Researcher: The nanobody covers a largely helical surface of the tape measure chaperone, where nonpolar side chains lie among charged ones.

Target: MGSFKKYNTVRDFQDSTHVLKLVYPGVGDTGETLTIRSQYSKEFREAKARATRQISTLTIARKGKDLADDEVKLIEDTQFAALIAGWSFEEECTVENIIEFLDANPQVYDLINTTAAQDTLFLKKPAKK

Starting nanobody: QVQLVESGGGPVEAGGSLRLSCAASGRTRLIQVMAWFRQAPGKEREFLSVLFVFAGDSSIADSVKGRFTMSRDPAKITVYLQMNGLKPEDTAVYYCAAATFVDGDLEEFLRDYSDWGQGTQVTVSS

In silico complex, binder last:
């Protein structure tokens, strides 16, 4: 029998990021990187909660009318952008620039999702004594 | 950041009309709502109207319904407040405000907009 209290990964997910090298098929290593948060990061969890509240708030303010499709997409893309903590590109790493990059490079969307879901990239090994 | 500039205020006689404009510049393509507020001397800021930029519809506060309408120029991020049947109690500084998802939480939508103009004075005389 063991205590559940000795198992604690939440701080690792909150405090760690992973630097993903962008490698394109046919081009190879672009020389650019994205800094990716875990899907369990505080930033991504908060972004999901904000997106839900924004949809609810706008729907209530519009007396139950559906949001425009491109507005829902914007809210969802803004949530997704919270997985990106930084990048090596010259452009400032803002939500606006992240969305523009992903619109132009749709294959990178899945790469970011896959990276953010790989727990081993964010969990730290204990130091040996 | 979004910069907002109001114009079209000034003196007007009771029963008259004014059209206020608010022009947005900067990071305008992510603006989701634009709103008009007013503040009379010694009173709290009062919500007047909101325009939902993506959907294109607007909502007007009950206190001015039937006299005020909100609209926009679809070619630009410019919104208007058409004010008809003006009364001395409409005398106030009129403010334009905007909100976007990227600049914050819309949970306090009607009270806590991320960007504000400096205001335009409307003075209604008897």
């Amino acid at each position: 029998m063991g205590s559940f209290k000795k198992y604690n990964t939440v701080r690792d997910f909150q405090d760690s990021t992973h630097v993903l090298k962008l490698v394109y098929p046919g081009v190879g290593d672009t020389g650019e990187t994205l800094t990716i948060r875990s899907q369990y990061s505080k930033e991504f969890r908060e972004a999901k909660a904000r997106a839900t509240r924004q949809i609810s708030t706008l729907t209530i303010a519009r007396k139950g009318k559906d949001l425009a499709d491109d507005e829902v997409k914007l809210i969802e893309d803004t949530q997704f952008a919270a997985l990106i903590a930084g990048w090596s590109f010259e452009e400032e790493c803002t939500v606006e620039n992240i969305i523009e990059f992903l619109d132009a490079n749709p294959q990178v969307y899945d790469l970011i999702n896959t990276t953010a879901a790989q727990d081993t990239l964010f969990l730290k090994k204990p130091a040996k004594k | 950041q979004v910069q907002l500039v109001e114009s079209g205020g000034g003196p007007v006689e009771a029963g008259g009309s004014l059209r206020l404009s608010c022009a947005a510049s900067g990071r305008t393509r992510l603006i989701q709502v634009m709103a008009w507020f007013r503040q009379a001397p010694g009173k709290e800021r009062e919500f007047l109207s909101v325009l939902f930029v993506f959907a294109g519809d607007s909502s007007i506060a009950d206190s001015v319904k039937g006299r005020f309408t909100m609209s926009r120029d679809p070619a630009k991020i410019t919104v208007y407040l058409q004010m008809n049947g003006l009364k001395p109690e409409d005398t106030a500084v009129y403010y334009c405000a905007a909100a976007t998802f990227v600049d914050g939480d819309l949970e306090e939508f009607l009270r806590d907009y991320s960007d504000w103009g400096q205001g335009t004075q409307v003075t209604v005389s008897s």

Modeller: Every structure and binding outcome here is computed, with nothing measured. Numbering is sequential along each chain rather than by an antibody scheme.

Researcher: The binder's F52, in CDR2, rests against target A61 and R62. How would you characterise the impact of F52→Q on the bound state?

Modeller: It is predicted to be greatly destabilised, so the starting design remains the reference. No reliable pose emerges, probably because glutamine cannot replace the ring's nonpolar packing.

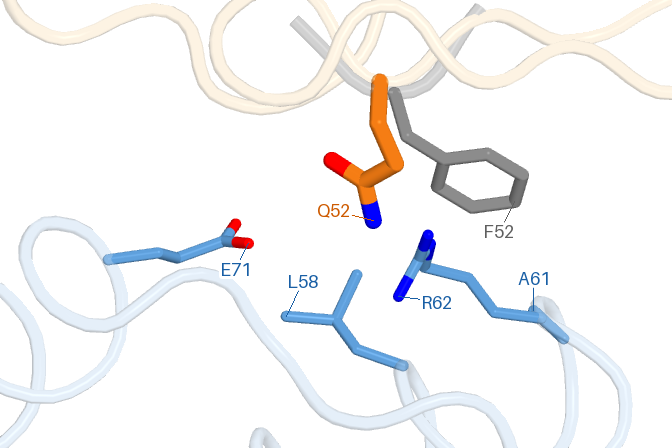
F52→Q overlaid on the earlier pose near target L58, A61, R62 and E71, with the old side chain gray, the new orange and target residues blue. Dashes in these pictures mark polar contacts in a single prediction; some don't hold up in repeat predictions, and the text doesn't count them.

Researcher: CDR1's R29 forms a salt bridge with target E100, and CDR3's D105 grazes target R53. Would R29→K/D105→N be worth keeping?

Modeller: Not especially; predicted binding barely changes. K29 only brushes target L74 and E96, N105 still grazes R53, and binder F101 gains target T78. The E100 bridge seems dispensable here.

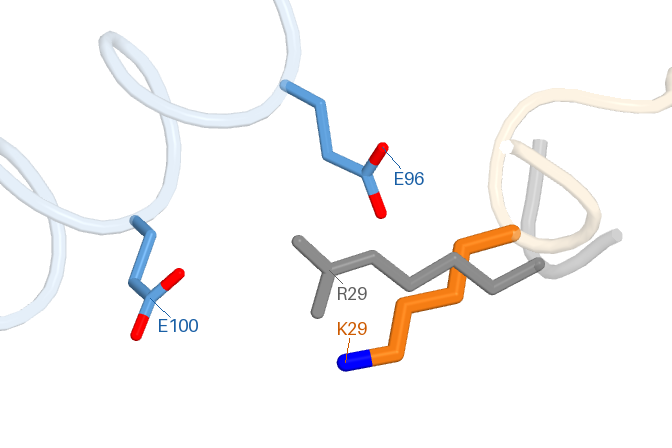
R29→K beside target E96 and E100.

Researcher: CDR2's D57 makes salt bridges with target R62 and K65. Suppose I claim D57→F binds better than the reference. Do you agree?

Modeller: I disagree; it is predicted to bind far worse, with no dependable pose. Phenylalanine presumably leaves those positive charges without a partner.

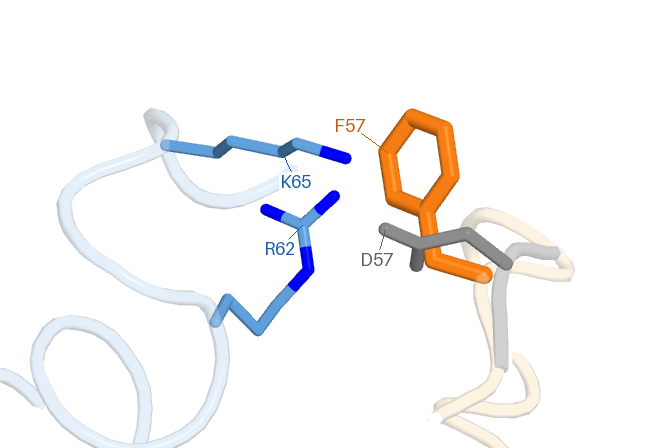
D57→F overlaid on the earlier pose near target R62 and K65.

Researcher: CDR1's V33 just reaches target L58. Would V33→I raise or lower binding?

Modeller: Neither; modelled binding is about level, so valine stays. Isoleucine settles against L58 and binder A55 against target R62, but binder F109 loses target T57, perhaps offsetting the gains.

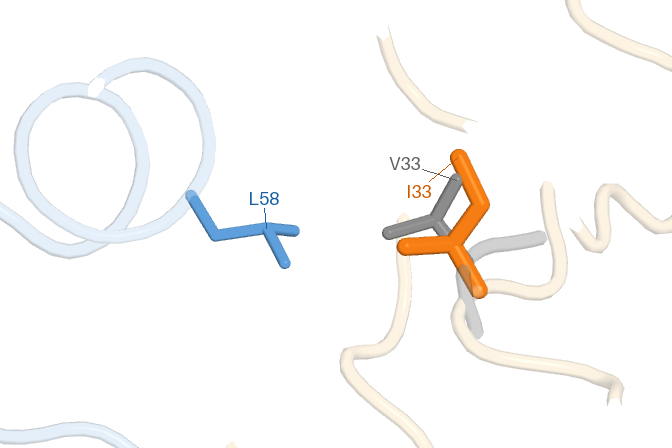
V33→I beside target L58.

Researcher: CDR2's A55 skims target R62 and A68, and CDR3's V102 skims target T78. What's the binding outcome of A55→I/V102→L?

Modeller: A large predicted reduction, so both are dropped. The candidate cannot be placed confidently. Added bulk may crowd the interface, though either edit could be responsible.

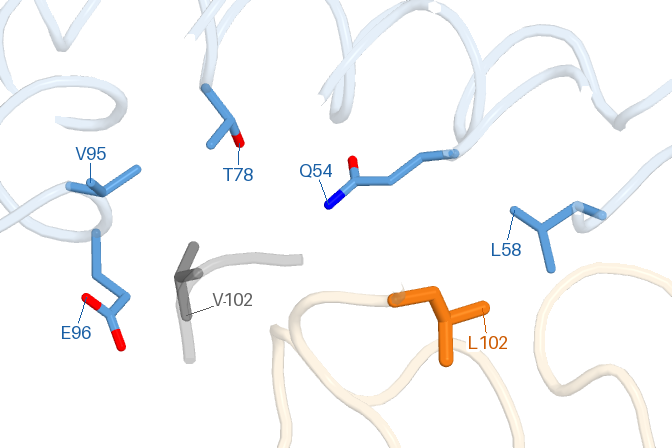
V102→L overlaid on the earlier pose near target Q54, L58, T78, V95 and E96.

Researcher: Back to binder D57, paired with target R62 and K65. How does D57→V affect the bound state?

Modeller: It is strongly destabilised in the prediction, with no trustworthy pose, so aspartate stays. Small and large nonpolar replacements both fail, which points to lost charge more than size.

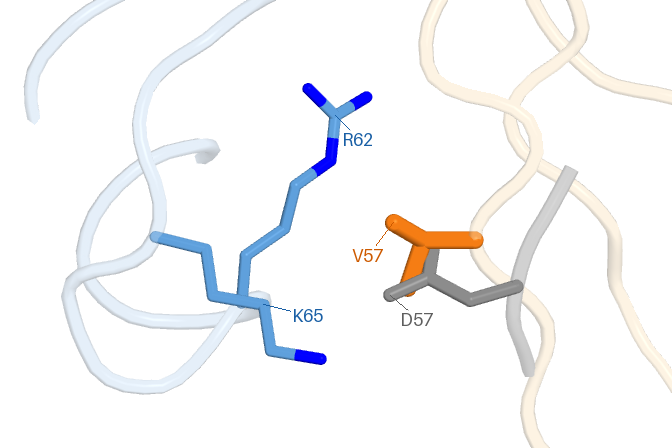
D57→V beside target R62 and K65.

Researcher: CDR1's L30 leans on target L74, while binder D105 grazes target R53. Is L30→M/D105→M worth adopting?

Modeller: Not really; expected binding hardly moves. M30 spans target L74, E96 and I99, while M105 has no stable contact. Binder V102 gains a backbone hydrogen bond to target Q54, but binder F109 loses target T57. These changes may cancel.

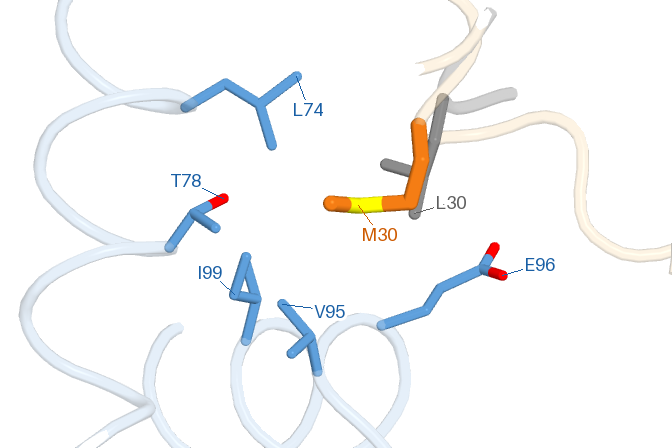
L30→M among target L74, T78, V95, E96 and I99.

Researcher: CDR3's T100 and D103 have no lasting target contact. Claim: T100→R/D103→L binds better than the reference. Agree or disagree?

Modeller: Agree; it is predicted to bind better and becomes the reference. R100 forms a salt bridge with target E96. L103 lies against target R50 and makes backbone hydrogen bonds to R53 and T57. Binder R27 gains a hydrogen bond to target N97, though binder F109 loses T57. Charge pairing and new packing plausibly help, but neither edit can be credited alone.

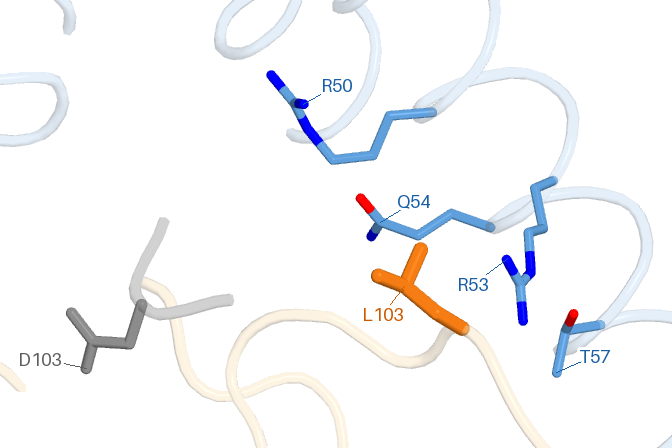
D103→L near target R50, R53, Q54 and T57, with the old binder overlaid on the new pose.

Researcher: Binder V102 now sits against target T57 and L58. Should V102→I raise or lower binding?

Modeller: Lower it, by the prediction, so valine stays. Isoleucine touches the same residues, leaving the decline unexplained by contacts.

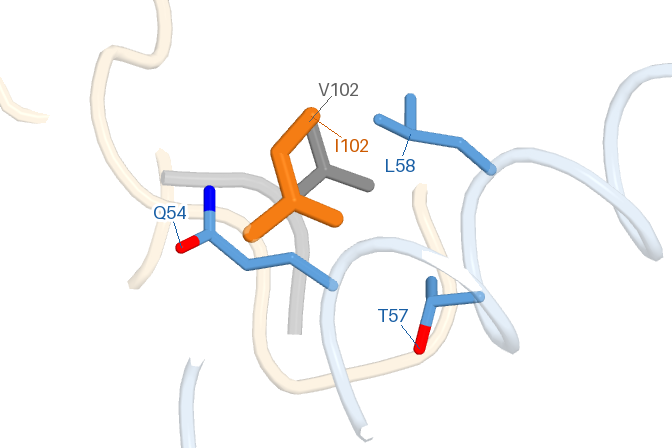
V102→I beside target Q54, T57 and L58.

Researcher: Binder A55 lightly touches target R62 and A68, and CDR3's G104 brushes target T57. What comes of A55→S/G104→F?

Modeller: A reduction in computed binding, so neither is kept. S55 hydrogen-bonds to R62 and binder R29 gains target I99, while F104 merely brushes T57. Losing glycine's flexibility or enlarging position 55 might outweigh the new contacts.

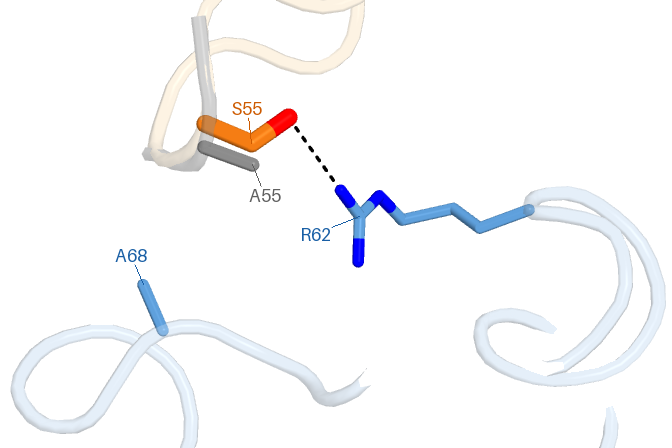
A55→S beside target R62 and A68.

Researcher: Binder F52 now covers target L58, A61 and R62. What does F52→E do to the bound state?

Modeller: It is predicted to destabilise it severely, leaving no credible pose, so F52 stays. Even with R62 nearby, glutamate fails as glutamine does, suggesting this patch needs nonpolar coverage.

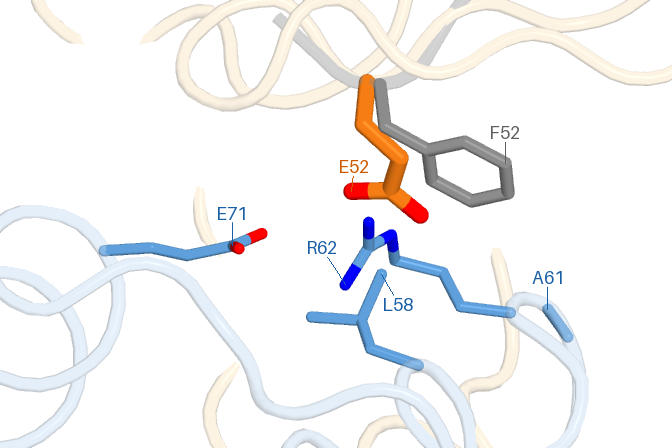
F52→E overlaid on the earlier pose near target L58, A61, R62 and E71.

Researcher: Binder L30 contacts target L74 and E96. Would L30→F be worth keeping?

Modeller: Yes, predicted binding improves, and this candidate becomes the reference. F30 retains those contacts and adds target I99. Methionine reaches the same residues without a gain in its paired candidate, so the rigid ring may fit better.

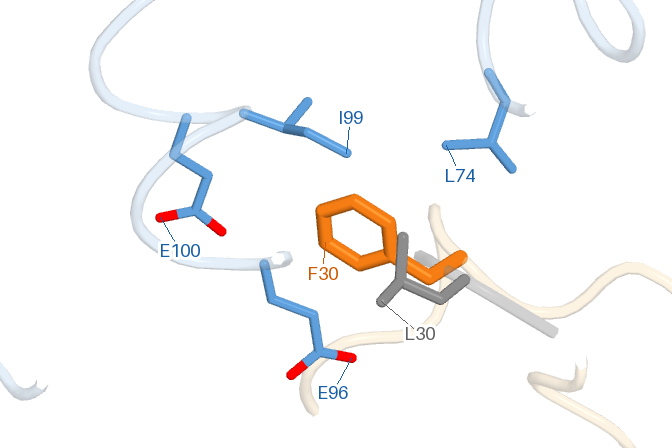
L30→F among target L74, E96, I99 and E100.

Researcher: Binder F30 covers target L74, E96 and I99, and CDR3's F109 rests on target T57 and A61. Would you agree that F30→L/F109→H binds better?

Modeller: No; it is expected to bind worse, and the reference stands. L30 loses I99, and H109 holds no steady contact. Binder Q32 trades packing against L74 for a hydrogen bond to target Q54, while binder L103 regains target R50 and T57. Undoing the favourable F30 probably contributes, and histidine's share is uncertain.

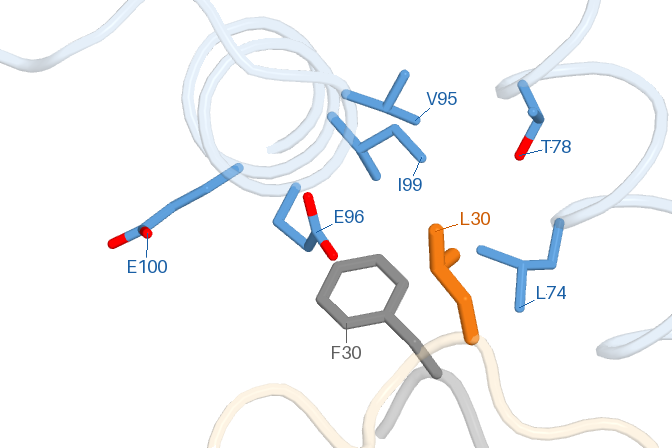
F30→L among target L74, T78, V95, E96, I99 and E100.

Researcher: In this reference, binder V102 just grazes target Q54, and CDR3's L106 has no persistent contact. Would V102→Q/L106→N raise or lower binding?

Modeller: Lower it sharply, as modelled, so neither carries forward. Q102 makes a backbone hydrogen bond to Q54, N106 brushes that residue, and binder Q32 loses target L74. The contacts hardly explain so large a drop; perhaps the nonpolar residues support the loop's shape.

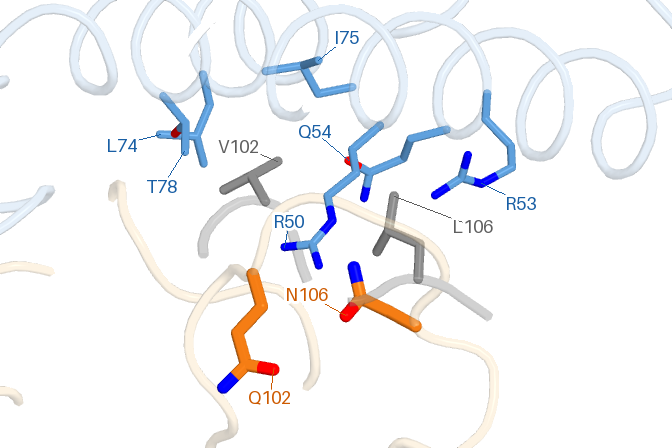
V102→Q/L106→N near target R50, R53, Q54, L74, I75 and T78.

Researcher: Binder F30 lies across target L74, E96 and I99, and binder A55 skims target R62 and A68. What's the outcome of F30→I/A55→V?

Modeller: A large reduction in predicted binding, with no convincing pose, so both are discarded. Losing the ring, crowding position 55, or both could explain it.

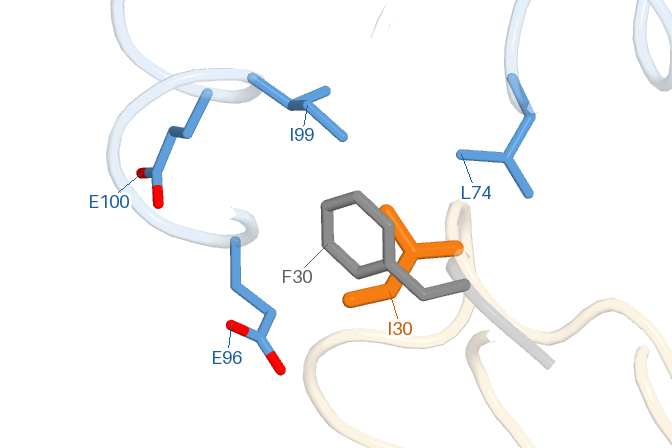
F30→I overlaid on the earlier pose near target L74, E96, I99 and E100.

Researcher: Which design is best overall?

Modeller: The one carrying L30→F/T100→R/D103→L. It has a confidently modelled interface and is predicted to bind far better than the start.

Final nanobody: QVQLVESGGGPVEAGGSLRLSCAASGRTRFIQVMAWFRQAPGKEREFLSVLFVFAGDSSIADSVKGRFTMSRDPAKITVYLQMNGLKPEDTAVYYCAAARFVLGDLEEFLRDYSDWGQGTQVTVSS

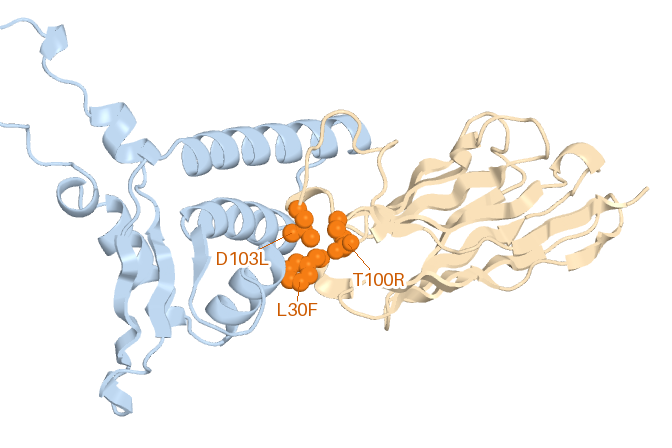
The final complex, with the target pale blue, the binder pale orange and the side chains of L30→F/T100→R/D103→L as orange spheres.

Researcher: What does this target want from a binder?

Modeller: The predictions favour aromatic rings against its helices: binder F30 on target L74, E96 and I99, and binder F52 on target L58, A61 and R62. The unedited binder F54 covers target D70, E71 and L74, and binder F109 covers target T57 and A61.

They also favour complementary charges. Binder D57 pairs with target R62 and K65, while binder R27, R29 and R100 face the target's acidic E96, E100 and D103. R100 is supported only together with binder L103, and R29 appears more tolerant.

They argue against polar replacements at binder position 52, nonpolar ones at 57, and isoleucine at 102. Paired edits suggest, less certainly, keeping binder A55 and G104 small and V102 and L106 nonpolar.